Mutating a minibinder against a six-bladed beta-propeller

The target is a six-bladed beta-propeller from a Chloroflexota bacterium.

Target sequence: MAPRRSVYVADYGNYRVQRFTSEGVFVSNWGTQGSGDGQFNSASGITIASDGNVYVSDYNNNRVQKFTEHGVYVVAWGTAGAGDGQFSATLGNVAVAPDGSVYVVDGGISRIQKFSEVP

Starting binder: MLSDSDIAGRLSFAWRNDEGNTFQFVLVIDKGGKRVEIAPINPPDDPPPPEEDLDELLRILLRIIRRRFPGIFRRIARRLYRFFRRLR

All structures and binding outcomes here are computed predictions, not measurements.

1. M1A + R59W + R67M was predicted to be tolerated, with no real change, and the starting design stayed. Binder position 1, in a loop, and position 59, in the first helix, held no lasting contact after mutation and little or none before. Further along that helix, Arg67 had only grazed the target's Gln18, Phe20 and Phe26, whereas the nonpolar Met67 rested against Phe20. Binder Asp18 gained a salt bridge to target Arg4, but binder Pro43 left target Ala95.

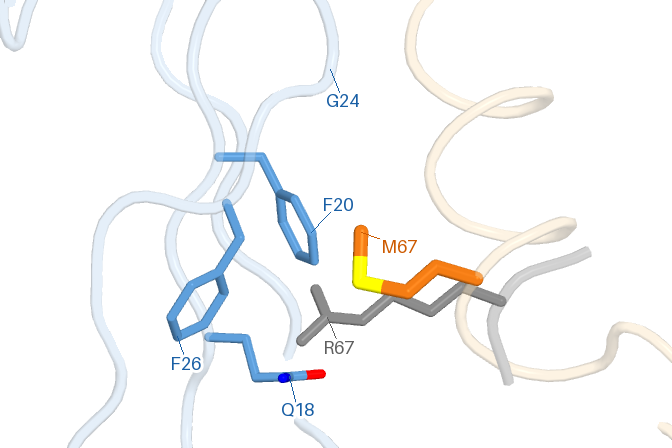
R67M beside target Gln18, Phe20, Gly24 and Phe26, with the old side chain gray, the new one orange and target residues blue. Each close-up shows one of several predicted models, with close polar atoms joined by dashes; some don't hold up in repeat predictions, and the text doesn't count them.

2. D18E ranked about level with the starting design and was not kept. The binder's loop residue Asp18 had formed a salt bridge with target Arg5. Glutamate, with the same charge and one more carbon, only lay against that arginine, at no evident cost in this background.

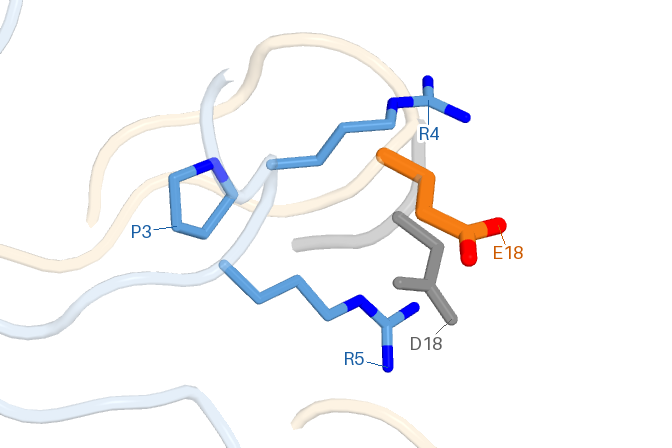
D18E with target Pro3, Arg4 and Arg5.

3. M1F made no appreciable difference to predicted binding and was dropped. Neither methionine nor phenylalanine at the binder's N-terminus held on to the target, so the aromatic ring apparently had nothing to contribute.

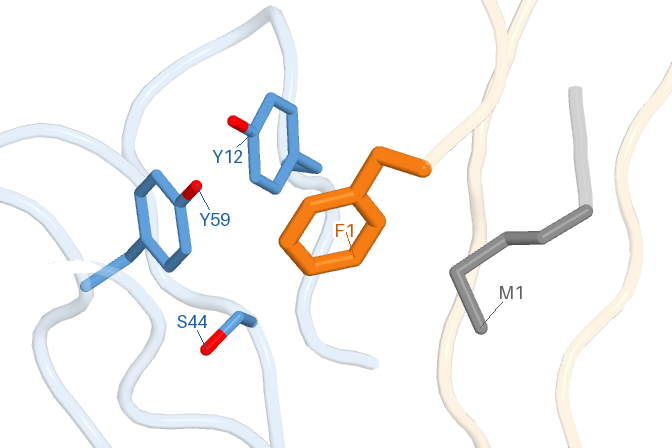
M1F near target Tyr12, Ser44 and Tyr59, with the old binder laid onto the new pose.

4. For P44S the predicted effect was neutral, again leaving the starting design in place. Binder Pro44, in a loop, had just brushed target Tyr103, and the small, polar serine made no persistent contact. Proline seemed to be doing little here.

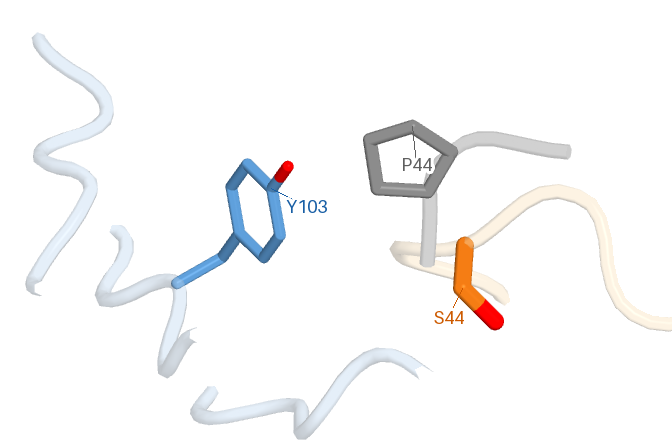
P44S next to target Tyr103.

5. R10N + A14F + E56L was predicted to be tolerated but brought no gain, so it was set aside. In the binder's first strand, Asn10 preserved Arg10's backbone pairing and packing with target Tyr12. Phe14 kept the backbone bond to target Tyr8 and leaned on that residue, but gave up Ala14's contact with Ile46. In the helix, uncharged Leu56 could not keep Glu56's salt bridge to target Arg5. Gains and losses may have cancelled.

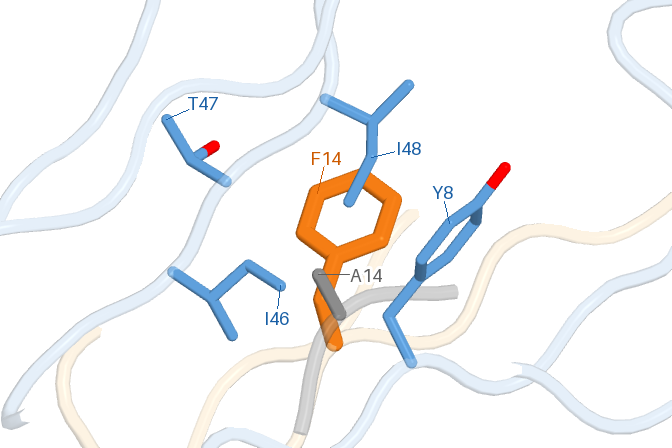
A14F among target Tyr8, Ile46, Thr47 and Ile48.

6. R10D was a poorer predicted binder than the starting design and was discarded. Binder Asp10 still paired with the backbone of target Tyr12 but no longer packed against it, and binder Arg16 lost its hydrogen bond to target Ser50. Since the similarly sized asparagine had kept the Tyr12 packing, albeit alongside other mutations, the negative charge is a likelier culprit than shortness alone.

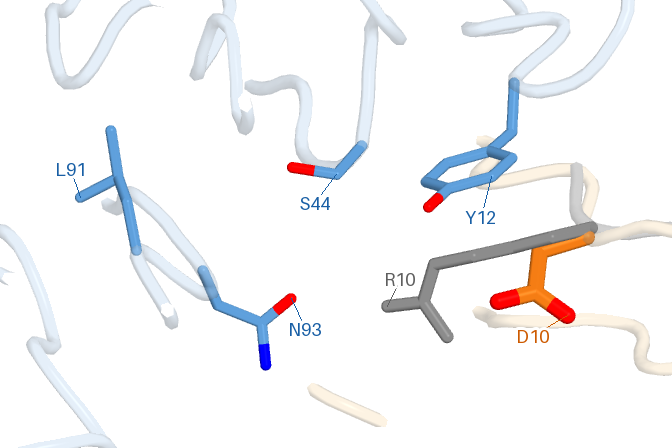
R10D with target Tyr12, Ser44, Leu91 and Asn93.

7. P44L ranked far higher and became the best design so far. Where proline had hardly reached target Tyr103, leucine settled against Ala95, Ala97 and Tyr103, and the neighboring binder Pro43 picked up target Val105. These strand residues offer a largely hydrophobic surface. Covering it with a larger nonpolar side chain probably explains the gain, and also why merely replacing proline with serine had achieved nothing.

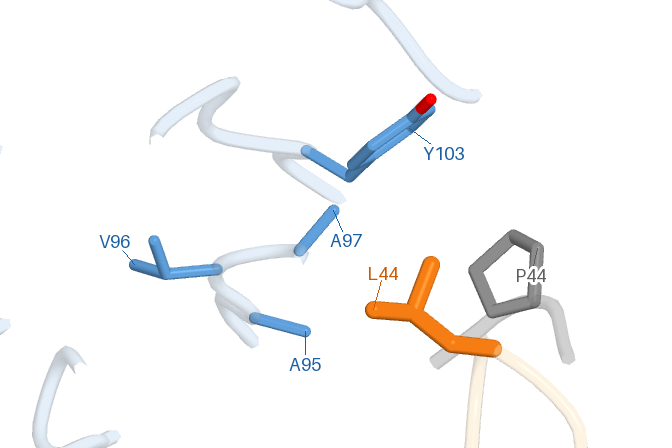
P44L against target Ala95, Val96, Ala97 and Tyr103.

8. D18E, now on the Leu44 design, was predicted to be damaging and was not adopted. Binder Glu18 again touched target Arg5 without aspartate's salt bridge, and this time binder Glu56 also stopped packing on Arg5. The shorter acid may fit that arginine better, though the contacts do not fully explain why the same swap had been harmless earlier.

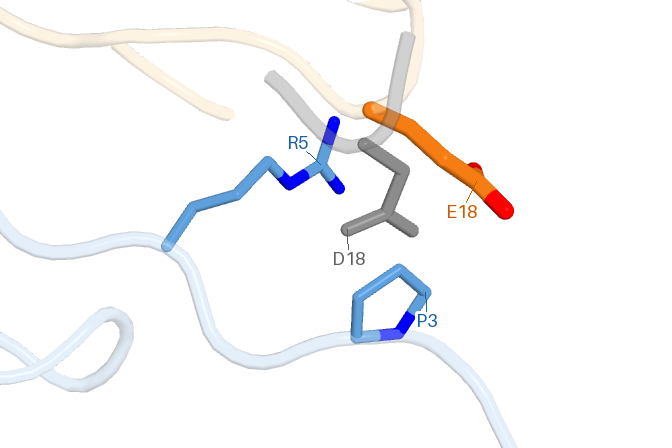
D18E beside target Pro3 and Arg5.

9. With R16E the predicted effect was negative, so the Leu44 design stood. In the binder's first strand, Arg16 had lain across target Ile48 and Ser50, while glutamate reached only Ile48. Lost coverage or the reversed charge could have been responsible, and this mutant cannot separate the two.

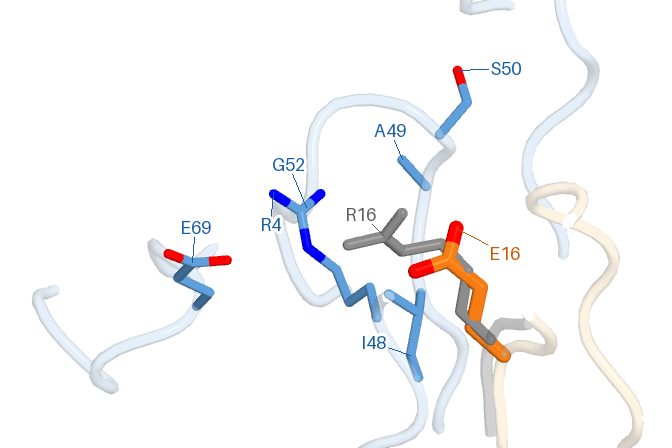
R16E with target Arg4, Ile48, Ser50 and Glu69.

10. S12A ranked about the same as the best design so far and was not carried forward. Binder Ala12 maintained the strand pairing with target Ala10 but lacked the hydroxyl that had bonded to the backbone of target Ser44. That side-chain hydrogen bond appeared dispensable.

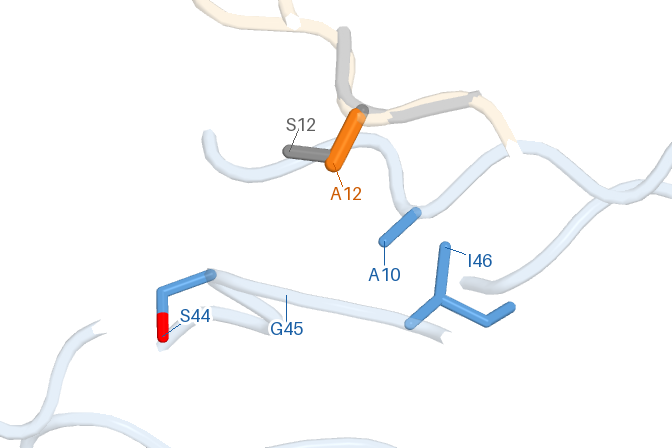
S12A near target Ala10, Ser44, Gly45 and Ile46.

11. W15Y ranked lower and was rejected. Binder Trp15, in the first strand, had spanned target Arg5 and Val7, whereas the smaller tyrosine ring covered only Val7. Binder Ile64 also came away from target Val7 and Gly24. New hydrogen bonds elsewhere, including one from binder Arg16 to the backbone of target Ser6, did not make up the difference. The broad indole may help the strand and helix pack together around Val7.

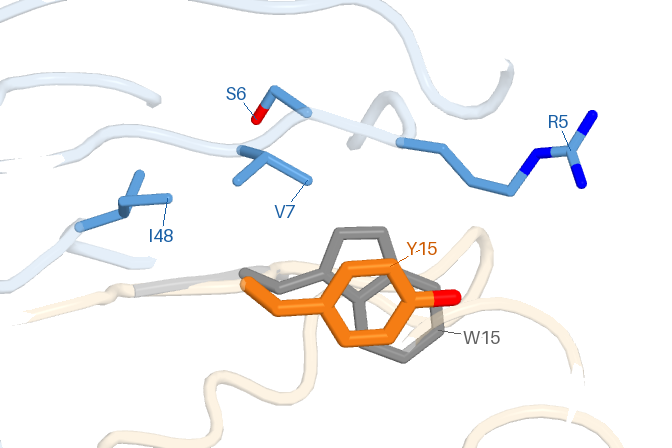
W15Y with target Arg5, Ser6, Val7 and Ile48.

12. R10H + S12A + I64A gave a poorer predicted binder, and the Leu44 design remained. Binder His10 retained both interactions with target Tyr12 and added packing on Ser44, while Ala12 traded its hydrogen bond to Ser44 for contact with Gly45. In the helix, Ile64 had covered target Val7, Phe20 and Gly24, but alanine reached only Phe20. With S12A neutral by itself, the lost hydrophobic bulk is a plausible cause, although neither I64A nor R10H was tested alone.

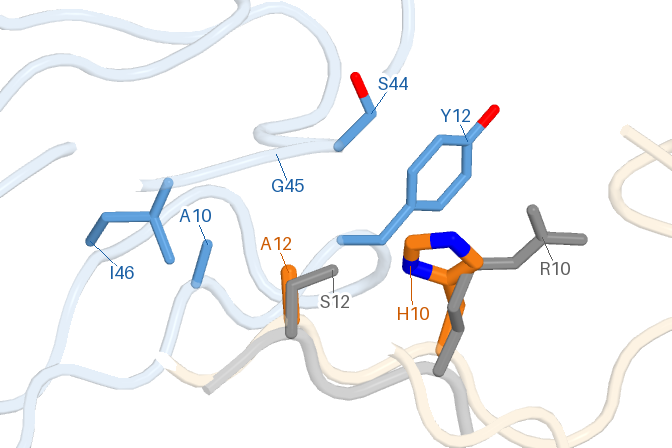
S12A and R10H with target Ala10, Tyr12, Ser44, Gly45 and Ile46.

13. R16Y was predicted to be severely damaging and went no further. Binder Tyr16 packed on target Ile48 and Ser50 as arginine had, and even added a backbone bond to Ser6. Elsewhere, binder Trp15 and Glu56 stopped packing on target Arg5, and binder Thr22 lost its hydrogen bond to the Ile48 backbone. The rigid ring may have disturbed its surroundings, but the contacts give no clear reason for so large a drop.

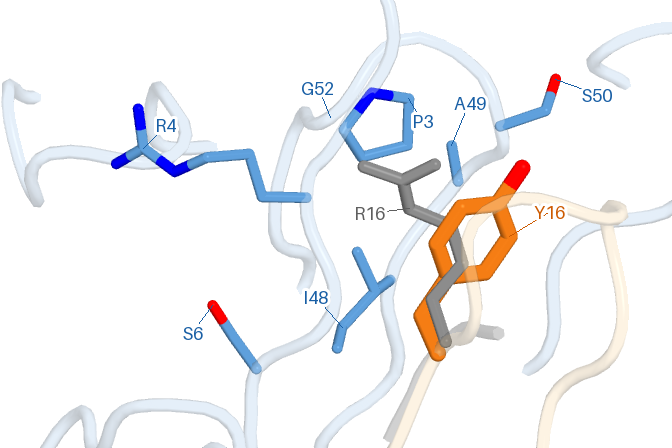
R16Y with target Arg4, Ser6, Ile48 and Ser50.

14. F13A + A14F + R16K ranked far lower, leaving the best design so far unchanged. All three lay in the binder's first strand. Ala13 scarcely touched target Val9, which Phe13 had covered. Phe14 again exchanged target Ile46 for Tyr8, and Lys16 paired with the Ser6 backbone but lost Ile48 and Ser50. Since A14F had appeared in a tolerated mutant, the packing lost at positions 13 and 16 is the more natural suspect, though no single mutation can be blamed.

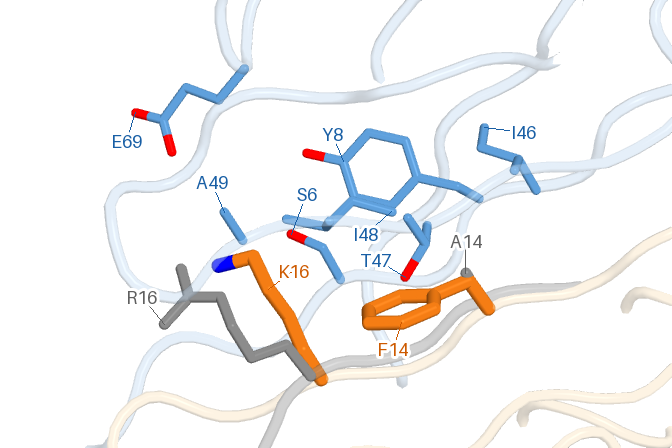
A14F and R16K with target Ser6, Tyr8, Ile46, Thr47 and Ile48.

15. S12N was predicted to be tolerated, without benefit, so serine stayed. Binder Asn12 kept the backbone pairing with target Ala10 and rested against Ser44 instead of hydrogen bonding to it. As with alanine, the main chain seemed to do the important work.

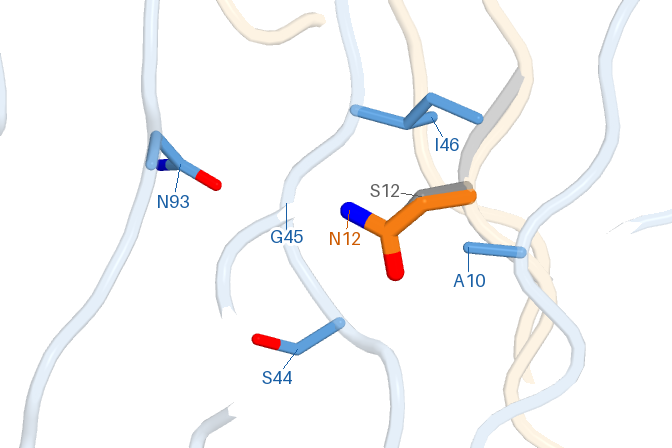
S12N near target Ala10, Ser44, Gly45 and Asn93.

16. R16E + P43I + I60A was predicted to be advantageous and replaced the Leu44 design as the best so far. Binder Ile43 held proline's contacts with target Ala95 and Val105 and extended to Asn93 and Val94. Glu16 let go of target Ser50 but kept Ile48, packed on Arg4 and paired with the Ser6 backbone, while binder Asp18 gained contacts with Pro3 and the Arg4 backbone. In the helix, Ala60 touched target Glu23 where isoleucine had touched Ser22. Because R16E alone had ranked lower, the gain presumably depended on one or both of its partners. The wider hydrophobic contact of Ile43 is an appealing explanation, but it was never isolated.

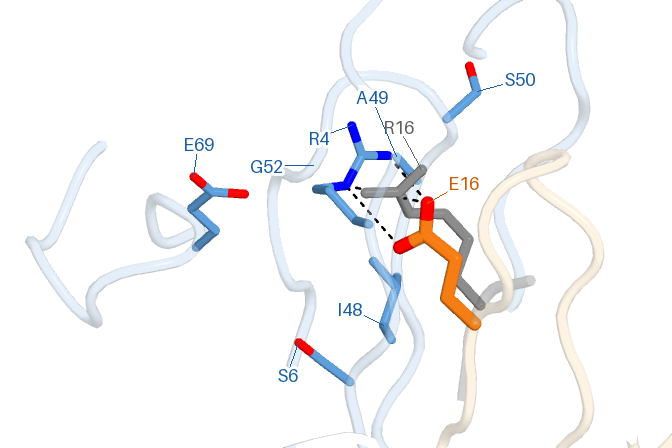
R16E with target Arg4, Ser6, Ile48 and Ser50.

The overall best was this last mutant, R16E + P43I + P44L + I60A relative to the start. It ranked far higher than the starting design, and its interface was modeled with confidence.

Final binder: MLSDSDIAGRLSFAWENDEGNTFQFVLVIDKGGKRVEIAPINILDDPPPPEEDLDELLRALLRIIRRRFPGIFRRIARRLYRFFRRLR

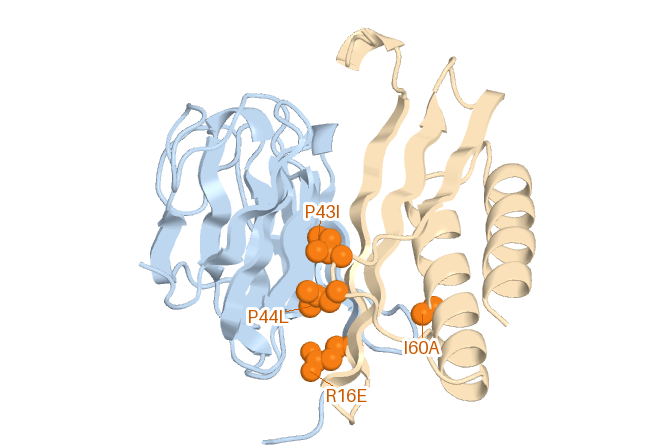
The final complex, with the target pale blue, the binder pale orange and side chains that differ from the start as orange spheres.

Against this target, the predictions favor a binder strand that pairs with the backbone from target Ser6 to Tyr12, together with a loop that covers the hydrophobic surface around target Ala95, Ala97, Tyr103 and Val105. Leucine at binder position 44 has the clearest support, and isoleucine at 43 probably complements it.

Along the binder strand, the predictions favor arginine over aspartate at position 10, facing target Tyr12, and tryptophan over tyrosine at 15, beside target Val7. Position 12 accepts serine, alanine or asparagine. Binder Phe13 on target Val9 and binder Ile64 on target Val7 and Phe20 look worth keeping large and nonpolar, although that evidence comes from combined mutations. Target Arg5 is met by acids at binder positions 18 and 56, and the Leu44 design preferred aspartate to glutamate at 18.

Binder position 16 calls for caution: tyrosine is best avoided, and glutamate was favorable only in combination. Extra backbone hydrogen bonds there did not guarantee better predicted binding, and changing the binder's N-terminal residue offered nothing.